Q: What surface of the target does this antibody Fv cover?

A: A mostly helical patch, with an adjoining strand and loops, on a polymerase beta nucleotidyltransferase domain-containing protein from Oscillospiraceae. All structures and binding effects here are computed predictions, not laboratory measurements.

Q: The target sequence is: MDKNEVLSLAKKYAADVRESLNVQSVILYGSQAKGNPTENSDIDIAVIVDDVSGDYLDSVALLWKLSRKVNADIEPILLTAADSDSGFLHTVRETGIAV

The starting antibody is: VH: EVQLVESGGGLVQPGGSLRLSCAASGFTLSNFAMNWVRQAPGKGLEWVGEIKDKSDGGTTHYAESVKGRFTISRDDSKNSLYLQMNSLKTEDTAVYYCARLVDSSPFRRYFEYLDDPWGQGTTVTVSS VL: DIVMTQTPLSLSVTPGQPASISCKSSQSLLDKDGNNELNWVLQKPGQSPQRLIYEASNRLSGVPDRFSGSGSGTDFTLKISRVEAEDVGVYYCMQSLTRLTFGQGTKLEIK

Backbone model:
Amino acid sequence: MDKNEVLSLAKKYAADVRESLNVQSVILYGSQAKGNPTENSDIDIAVIVDDVSGDYLDSVALLWKLSRKVNADIEPILLTAADSDSGFLHTVRETGIAV
Amino acid sequence: EVQLVESGGGLVQPGGSLRLSCAASGFTLSNFAMNWVRQAPGKGLEWVGEIKDKSDGGTTHYAESVKGRFTISRDDSKNSLYLQMNSLKTEDTAVYYCARLVDSSPFRRYFEYLDDPWGQGTTVTVSS
Amino acid sequence: DIVMTQTPLSLSVTPGQPASISCKSSQSLLDKDGNNELNWVLQKPGQSPQRLIYEASNRLSGVPDRFSGSGSGTDFTLKISRVEAEDVGVYYCMQSLTRLTFGQGTKLEIK
């Protein structure tokens, strides 16, 4: 899958997520964002929110439900801006592509 | 906050039928695999069956002891889970719990936020 | 089905003393990612069950650190380092690798 196809899927996913959650940002990261994917590479997408209203796992389940609708290679991760793995969130923001 | 509330238990004769309800609040029930677990008087916990989340096909699986007699379903508009029990036997006498028991790999990263709701239980008595 | 066997089935403990519960499965509970799909569940008197431990050794939120789980594959242990009065109840191991199966339960009492 070429980079333009991956970006198109990531943007479609981001649009679907924004319809369902109040997100701060959606970021394509990992090998797809760095431009060194293999044929078996996942499409790694970080969904960053300020806070989660209600059940945290309900939001996680929603992200996986939406990934199955768009493309099975999408692997979402839910992060809060305040309390996520600090080194990881920084890396995602430094190396990823906002969509 | 997440909650599960069972209802519909009661006294029924052998061979009878009963439908249990489980109302969920604070989360979208159809996004999760849901379980029924029962406990006979003075006995341990026994898994009854599951219904998979809707996006995973919503398939059901049952313990051998209830297969063919019990049916699990859900109603998305009411955010509710049901257990239809037919051809009831005295050995089906138990407290019945609905539970969200998350053990899928997609949730492992988030288990520090896990709230593993069980209902309060509803009592089914099968007796002549 | 995976059979879960607990020992002992009953345990009477002096307050402040440790307790240990063994659980054995009829087959390995390691999933394809190398995680043990073994859970510990507590049912306090008059209450609904609650999960304490997932993946053999990880405490759920709000579970006191005096509870610890260990083991892998087929052999698992729950330990309570200093039993308190609120720890009374029935403890179940529960496998979640394929469907769900509970052990027989271990009743913990204070003597």
């Amino acid at each position: 899958m070429d980079k333009n196809e991956v970006l198109s899927l990531a943007k479609k996913y981001a649009a679907d997520v924004r319809e369902s959650l109040n997100v701060q940002s959606v970021i394509l990261y990992g090998s797809q964002a760095k431009g060194n994917p293999t044929e078996n590479s996942d499409i790694d997408i970080a969904v960053i929110v300020d806070d989660v209203s209600g059940d945290y796992l309900d939001s996680v389940a929603l992200l996986w439900k939406l990934s199955r609708k768009v493309n099975a290679d999408i692997e979402p991760i839910l992060l809060t801006a305040a309390d996520s793995d600090s080194g990881f969130l920084h890396t995602v923001r430094e190396t990823g592509i906002a969509v | 906050e997440v909650q599960l509330v069972e209802s519909g238990g009661g006294l029924v004769q052998p061979g009878g039928s009963l439908r249990l309800s489980c109302a969920a609040s604070g989360f979208t029930l159809s996004n999760f695999a849901m379980n029924w677990v029962r406990q006979a008087p003075g006995k341990g916990l026994e898994w009854v069956g599951e219904i998979k989340d809707k996006s995973d096909g919503g398939t059901t699986h049952y313990a051998e002891s209830v297969k063919g007699r019990f049916t699990i379903s859900r109603d998305d508009s009411k955010n509710s889970l049901y257990l239809q029990m037919n051809s009831l036997k005295t050995e089906d006498t138990a407290v019945y719990y609905c539970a969200r028991l998350v053990d899928s790999s997609p949730f492992r990263r988030y288990f520090e936020y896990l709230d593993d709701p069980w209902g309060q239980g509803t009592t089914v008595t099968v007796s002549s | 089905d995976i059979v879960m066997t607990q020992t002992p089935l009953s345990l009477s403990v002096t307050p402040g003393q440790p307790a240990s519960i063994s659980c054995k499965s009829s087959q390995s509970l390691l999933d394809k990612d190398g995680n043990n799909e073994l859970n510990w569940v507590l049912q306090k008197p008059g209450q609904s069950p609650q999960r304490l431990i997932y993946e053999a050794s990880n405490r759920l939120s709000g579970v006191p650190d005096r509870f610890s789980g260990s083991g892998s594959g087929t052999d698992f242990t729950l330990k309570i380092s200093r039993v308190e009065a609120e720890d009374v109840g029935v403890y179940y191991c529960m496998q979640s690798l394929t469907r769900l199966t509970f052990g027989q339960g271990t009743k913990l009492e204070i003597k």

How are residues labelled?

A: Numbering runs sequentially along each chain. Antibody residues carry VH or VL; the rest are the target's.

Q: What happens with tyrosine in place of VH Thr28, tryptophan in place of VH Phe107 and leucine in place of VH Tyr113?

A: The threonine hydrogen-bonds to Asp58, the phenylalanine lies against Leu57, Val60 and Ala61, and VH Tyr113 meets Tyr56. The mutant is far inferior by the score. It has no reliable placement, and no single mutation can be blamed.

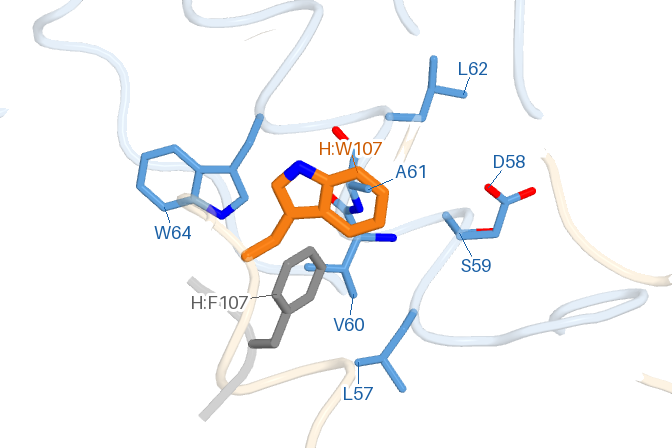
Tryptophan in place of VH Phe107, overlaid on the parent pose near Leu57, Val60 and Ala61, with the old side chain gray, the new orange and target residues blue. The close-ups each come from a single predicted structure, whose polar contacts are dashed; only those that persist from model to model count as bonds in the text.

Q: And tryptophan in place of VH Arg109, which rests on Ile77?

A: That is expected to reduce affinity sharply. No dependable pose emerges; perhaps the rigid ring cannot fit where flexible arginine does.

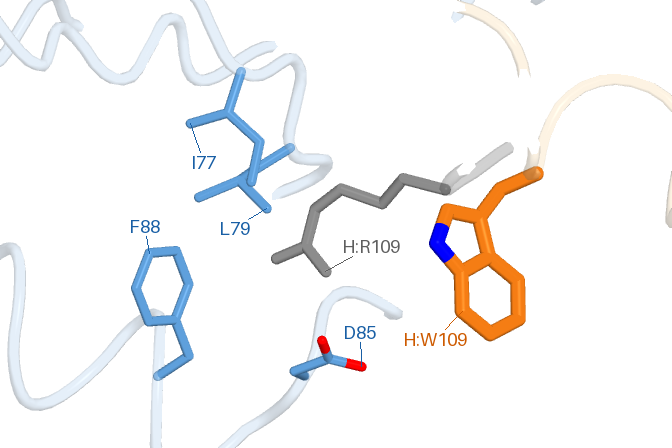
Tryptophan in place of VH Arg109, overlaid on the parent pose near Ile77 and Phe88.

Q: What about glycine in place of VH Asn31 with arginine in place of VH Pro106?

A: The asparagine hydrogen-bonds to Asp58 and touches Ala61; the proline grazes Val60 and Trp64. This mutant is superior by the score and becomes the parent sequence. Glycine only brushes Ala61, while arginine lies against Trp64, possibly offsetting repulsion from nearby Arg68, though neither mutation is isolated. VH Arg109 gains contact with Phe88, but VH Thr28 loses a hydrogen bond to Asp58 and VH Val102 leaves Leu57.

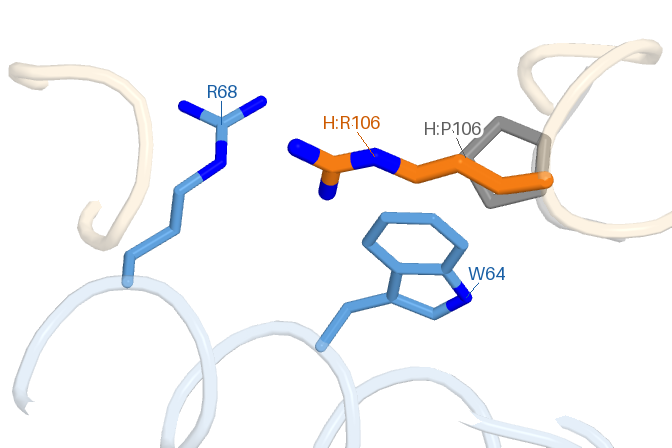
Arginine in place of VH Pro106, near Trp64 and Arg68.

Q: How about serine in place of VH Gly26, histidine in place of VH Arg100 and phenylalanine in place of VH Tyr110?

A: The glycine skims Asp55 and Asp58, and the arginine forms a salt bridge with Asp55. The tyrosine contacts Tyr56, Val60 and Leu78, hydrogen-bonding to the Leu78 backbone. The combination is predicted to destabilize the complex greatly. Its pose is uncertain, but losing the charge or the hydroxyl could be responsible.

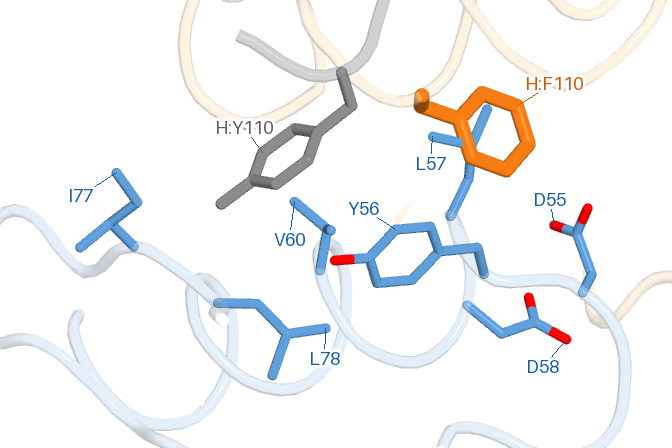
Phenylalanine in place of VH Tyr110, overlaid on the parent pose near Tyr56, Val60 and Leu78.

Q: And histidine in place of that same VH Tyr110, alone?

A: It is inferior by the score. Histidine keeps the backbone hydrogen bond and the Tyr56 and Val60 contacts, but leans on Ile77 instead of Leu78. The smaller ring may fill the site less well.

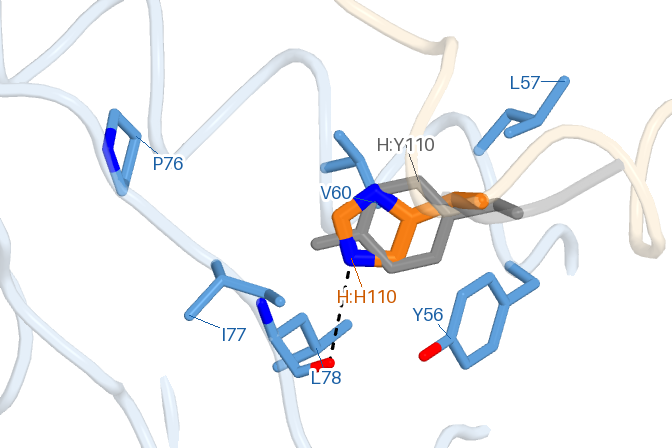
Histidine in place of VH Tyr110, near Tyr56, Ile77 and Leu78.

Q: What of leucine in place of VH Ser55, which touches Lys65 and Arg68?

A: It is expected to enhance affinity and joins the parent sequence. Leucine keeps both contacts, reaches Trp64 and hydrogen-bonds through its backbone to Arg68. Its larger side chain probably buries more nonpolar surface. Elsewhere, VH Phe27 meets Asp58, VH Val102 regains Leu57 and VH Arg109 leaves Phe88.

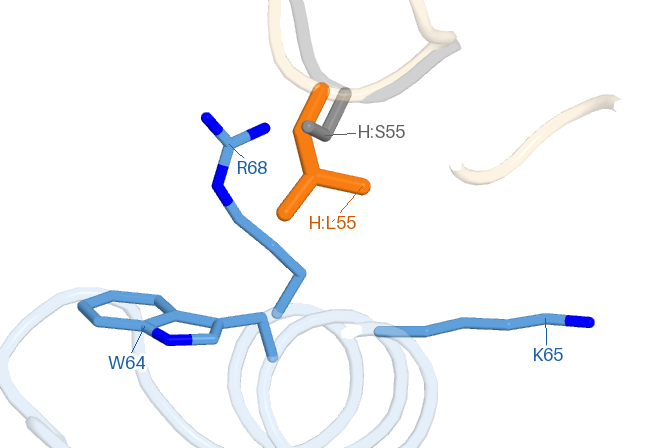
Leucine in place of VH Ser55, near Trp64, Lys65 and Arg68, with the earlier binder overlaid on the new pose.

Q: Suppose we have alanine in place of VH Arg100 and phenylalanine in place of VH Tyr110, the partners of Asp55 and the Leu78 backbone?

A: The pair is expected to reduce affinity greatly, with no trustworthy pose. Neither new side chain can make its predecessor's polar bond, a plausible cause.

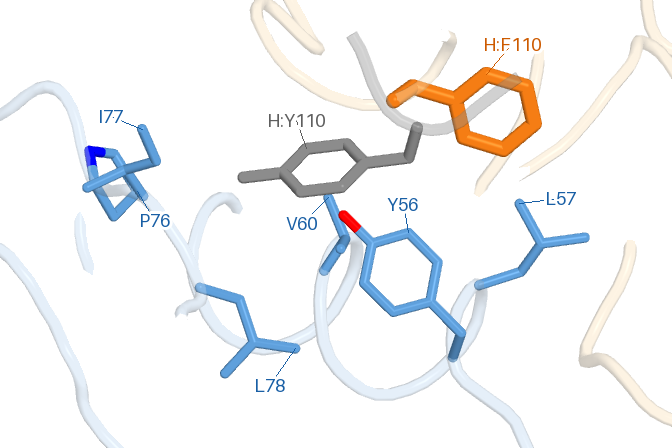
Phenylalanine in place of VH Tyr110, near Tyr56, Val60 and Leu78.

Q: And valine in place of VH Arg106, which lies against Trp64?

A: That is predicted to destabilize the complex severely. The placement is unresolved, but short, branched valine may cover Trp64 poorly.

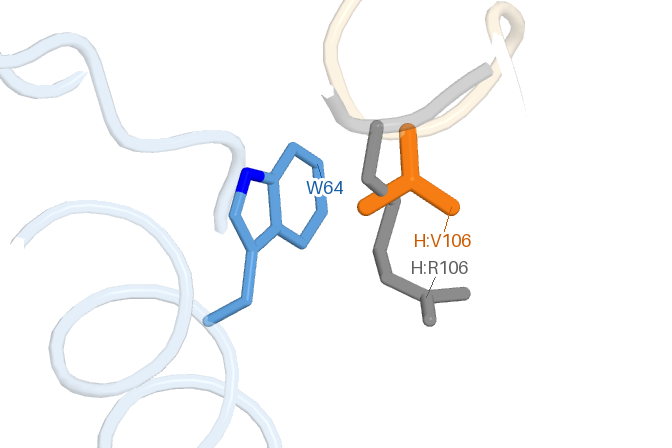
Valine in place of VH Arg106, beside Trp64.

Q: What about arginine in place of VH Phe32, which covers Leu57, Asp58 and Ala61?

A: By the score, it is far inferior. The antibody sits differently, with the arginine forming a salt bridge to Asp85, hydrogen-bonding to the Ala82 backbone and touching Ser86. The original, partly nonpolar site seems to prefer a ring to a charge.

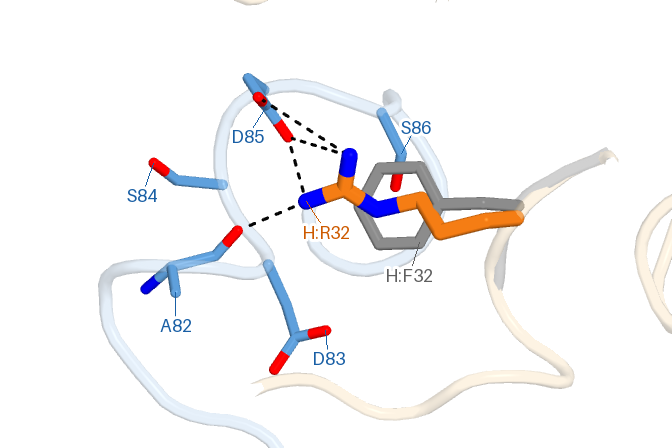
Arginine in place of VH Phe32, near Ala82, Asp85 and Ser86, with the earlier binder overlaid on the new pose.

Q: How do isoleucine in place of VH Met34, glycine in place of VH Leu55 and lysine in place of VH Arg106 fare?

A: The methionine has no steady target contact, the leucine spans Trp64, Lys65 and Arg68, and the arginine meets Trp64. Together the mutations are expected to reduce affinity steeply. Without a reliable pose, thinner packing around Trp64 is only a guess.

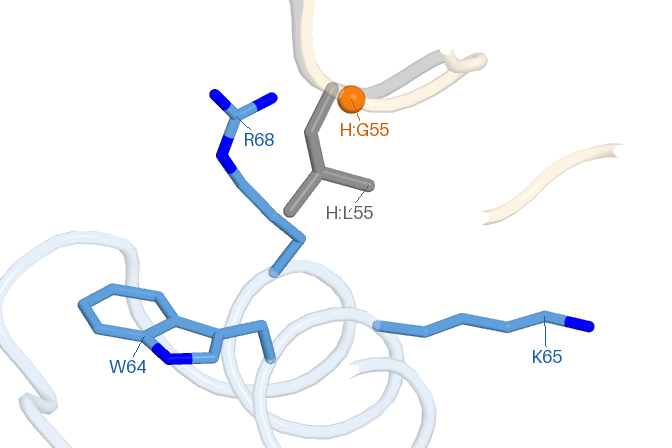
Glycine in place of VH Leu55, overlaid on the parent pose near Trp64, Lys65 and Arg68.

Q: And methionine in place of VH Gly31, histidine in place of VH Tyr110 and tyrosine in place of VL Asn35?

A: The glycine brushes Ala61, VH Tyr110 contacts Tyr56, Val60 and Leu78, and the asparagine has no persistent target partner. The mutant is predicted to stabilize the complex, and all three mutations enter the parent sequence. Methionine rests on Ala61 and Lys65, histidine again shifts toward Ile77 while keeping the Leu78 hydrogen bond, and VH Arg109 gains a hydrogen bond to Tyr29. VL Tyr35 makes no steady contact. Since histidine alone is inferior in an earlier parent, methionine's packing may be what helps, but no mutant isolates it.

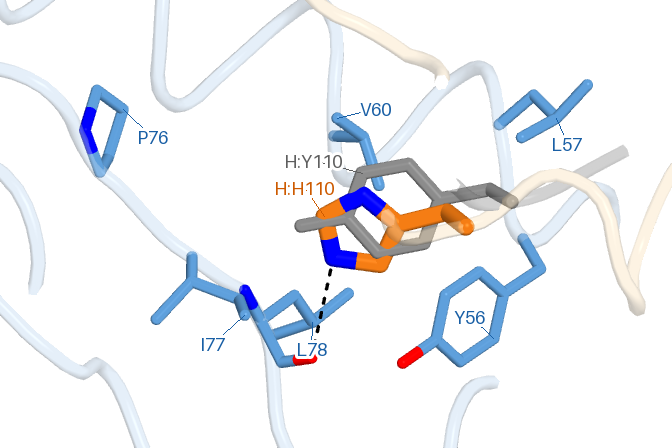
Histidine in place of VH Tyr110, near Val60, Ile77 and Leu78.

Q: What about tyrosine in place of VH Arg106 with methionine in place of VH His110?

A: The arginine now has both packing and a backbone hydrogen bond with Trp64; the histidine touches Tyr56, Val60 and Ile77 and bonds to Leu78. This mutant is far inferior by the score and cannot be placed with confidence. Methionine's inability to donate that side-chain hydrogen bond may contribute.

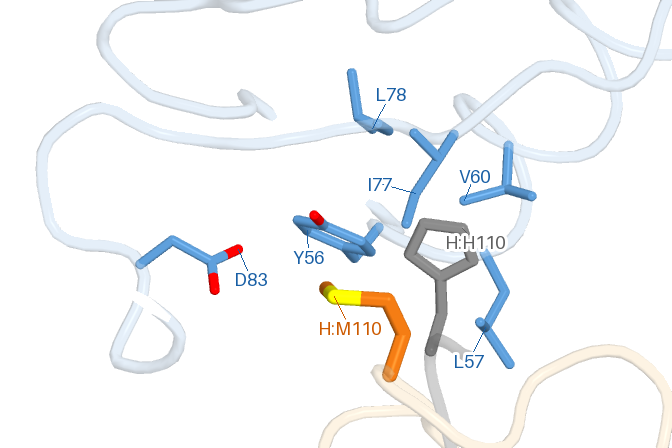
Methionine in place of VH His110, overlaid on the parent pose near Tyr56, Ile77 and Leu78.

Q: And simply alanine in place of that VH His110?

A: It is predicted to destabilize the complex greatly, leaving the pose uncertain. A methyl group presumably supplies too little packing, and it offers Leu78 no hydrogen bond.

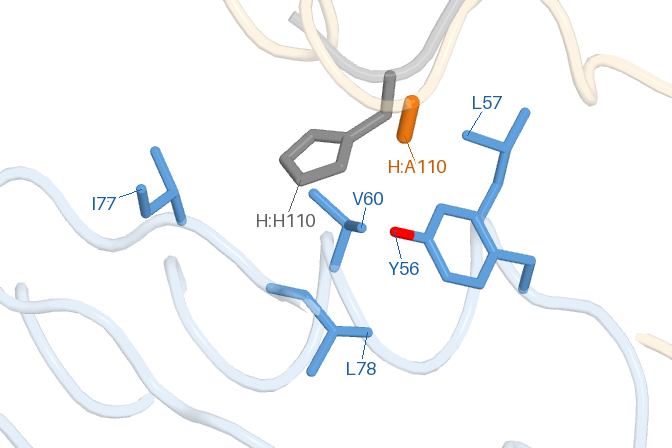
Alanine in place of VH His110, near Tyr56, Val60 and Leu78.

Q: How about isoleucine in place of VH Arg106, the partner of Trp64?

A: That is expected to reduce affinity sharply. No clear pose results; as with valine, hydrophobicity alone seems insufficient here.

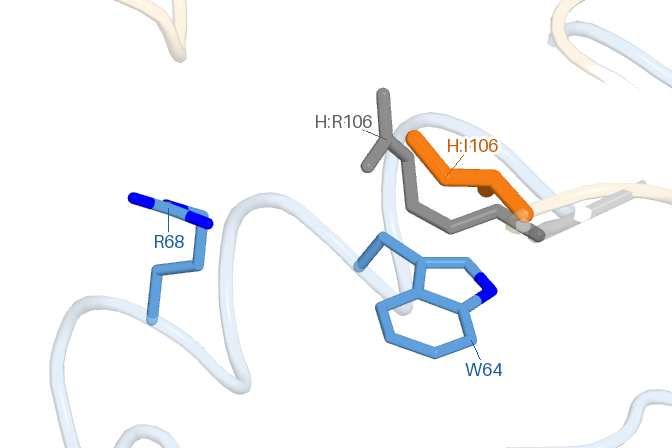
Isoleucine in place of VH Arg106, near Trp64 and Arg68.

Q: What of methionine in place of VH Arg100, which pairs with Asp55?

A: It is far inferior by the score, with no dependable placement. Methionine is long but uncharged, which suggests that the salt bridge matters.

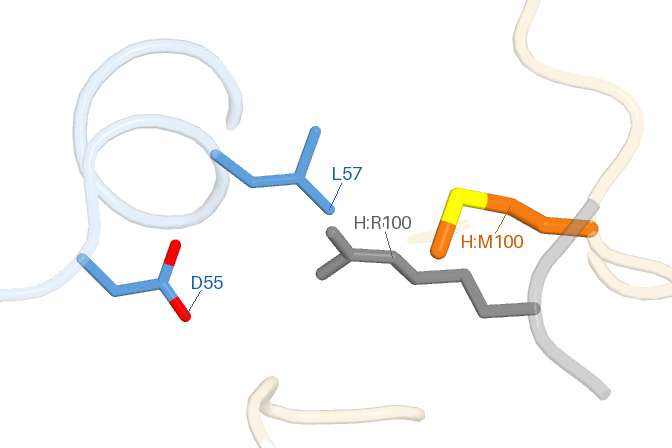
Methionine in place of VH Arg100, near Asp55 and Leu57.

Q: And asparagine in place of VH Phe27, tyrosine in place of VH Arg100 and methionine in place of VH Phe107?

A: The first position meets Asp58, the second Asp55, and the third Val60 and Ala61. The set is predicted to destabilize the complex severely. Its pose is unresolved, and the loss of either ring or the charge could contribute.

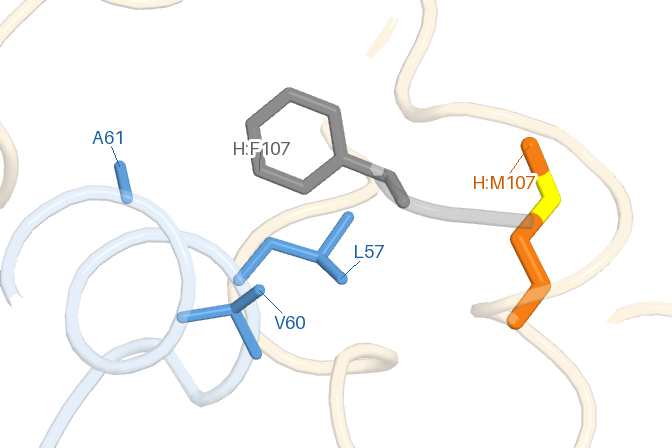
Methionine in place of VH Phe107, overlaid on the parent pose near Leu57, Val60 and Ala61.

Q: What about serine in place of VH Arg100 and histidine in place of VH Tyr113, which contact Asp55 and Tyr56 respectively?

A: They are expected to reduce affinity greatly. There is no reliable pose to interpret, though the result matches every other mutant lacking VH Arg100.

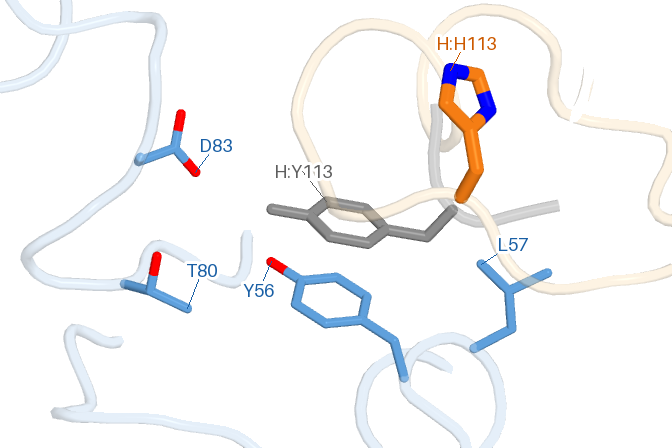
Histidine in place of VH Tyr113, overlaid on the parent pose near Tyr56 and Asp83.

Q: Which sequence ranks highest overall?

A: This one: VH: EVQLVESGGGLVQPGGSLRLSCAASGFTLSMFAMNWVRQAPGKGLEWVGEIKDKLDGGTTHYAESVKGRFTISRDDSKNSLYLQMNSLKTEDTAVYYCARLVDSSRFRRHFEYLDDPWGQGTTVTVSS VL: DIVMTQTPLSLSVTPGQPASISCKSSQSLLDKDGYNELNWVLQKPGQSPQRLIYEASNRLSGVPDRFSGSGSGTDFTLKISRVEAEDVGVYYCMQSLTRLTFGQGTKLEIK

It differs from the start by VH Met31, VH Leu55, VH Arg106, VH His110 and VL Tyr35. It is far superior to the start by the score, and its interface is confidently predicted.

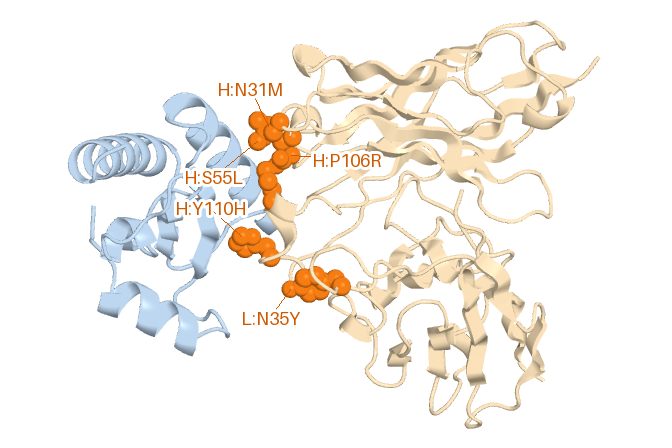
The whole final complex, with the target pale blue, the antibody pale orange and side chains that differ from the start as orange spheres.

Q: So what does this target want from a binder?

A: The predictions favor an interface carried by VH. They prefer a positive charge at VH Arg100 facing Asp55, and a hydrogen-bonding ring at VH position 110 for the Leu78 backbone, with tyrosine ahead of histidine in direct comparison. Nonpolar side chains cover the helix: VH Phe32 and VH Phe107 around Leu57, Val60 and Ala61, VH Met31 by Lys65, and VH Leu55 on Trp64. VH Arg106 also suits Trp64, despite nearby Arg68.

They argue against removing the charge of VH Arg100, and against valine or isoleucine at VH 106, alanine at VH 110, arginine at VH 32 and tryptophan at VH 109.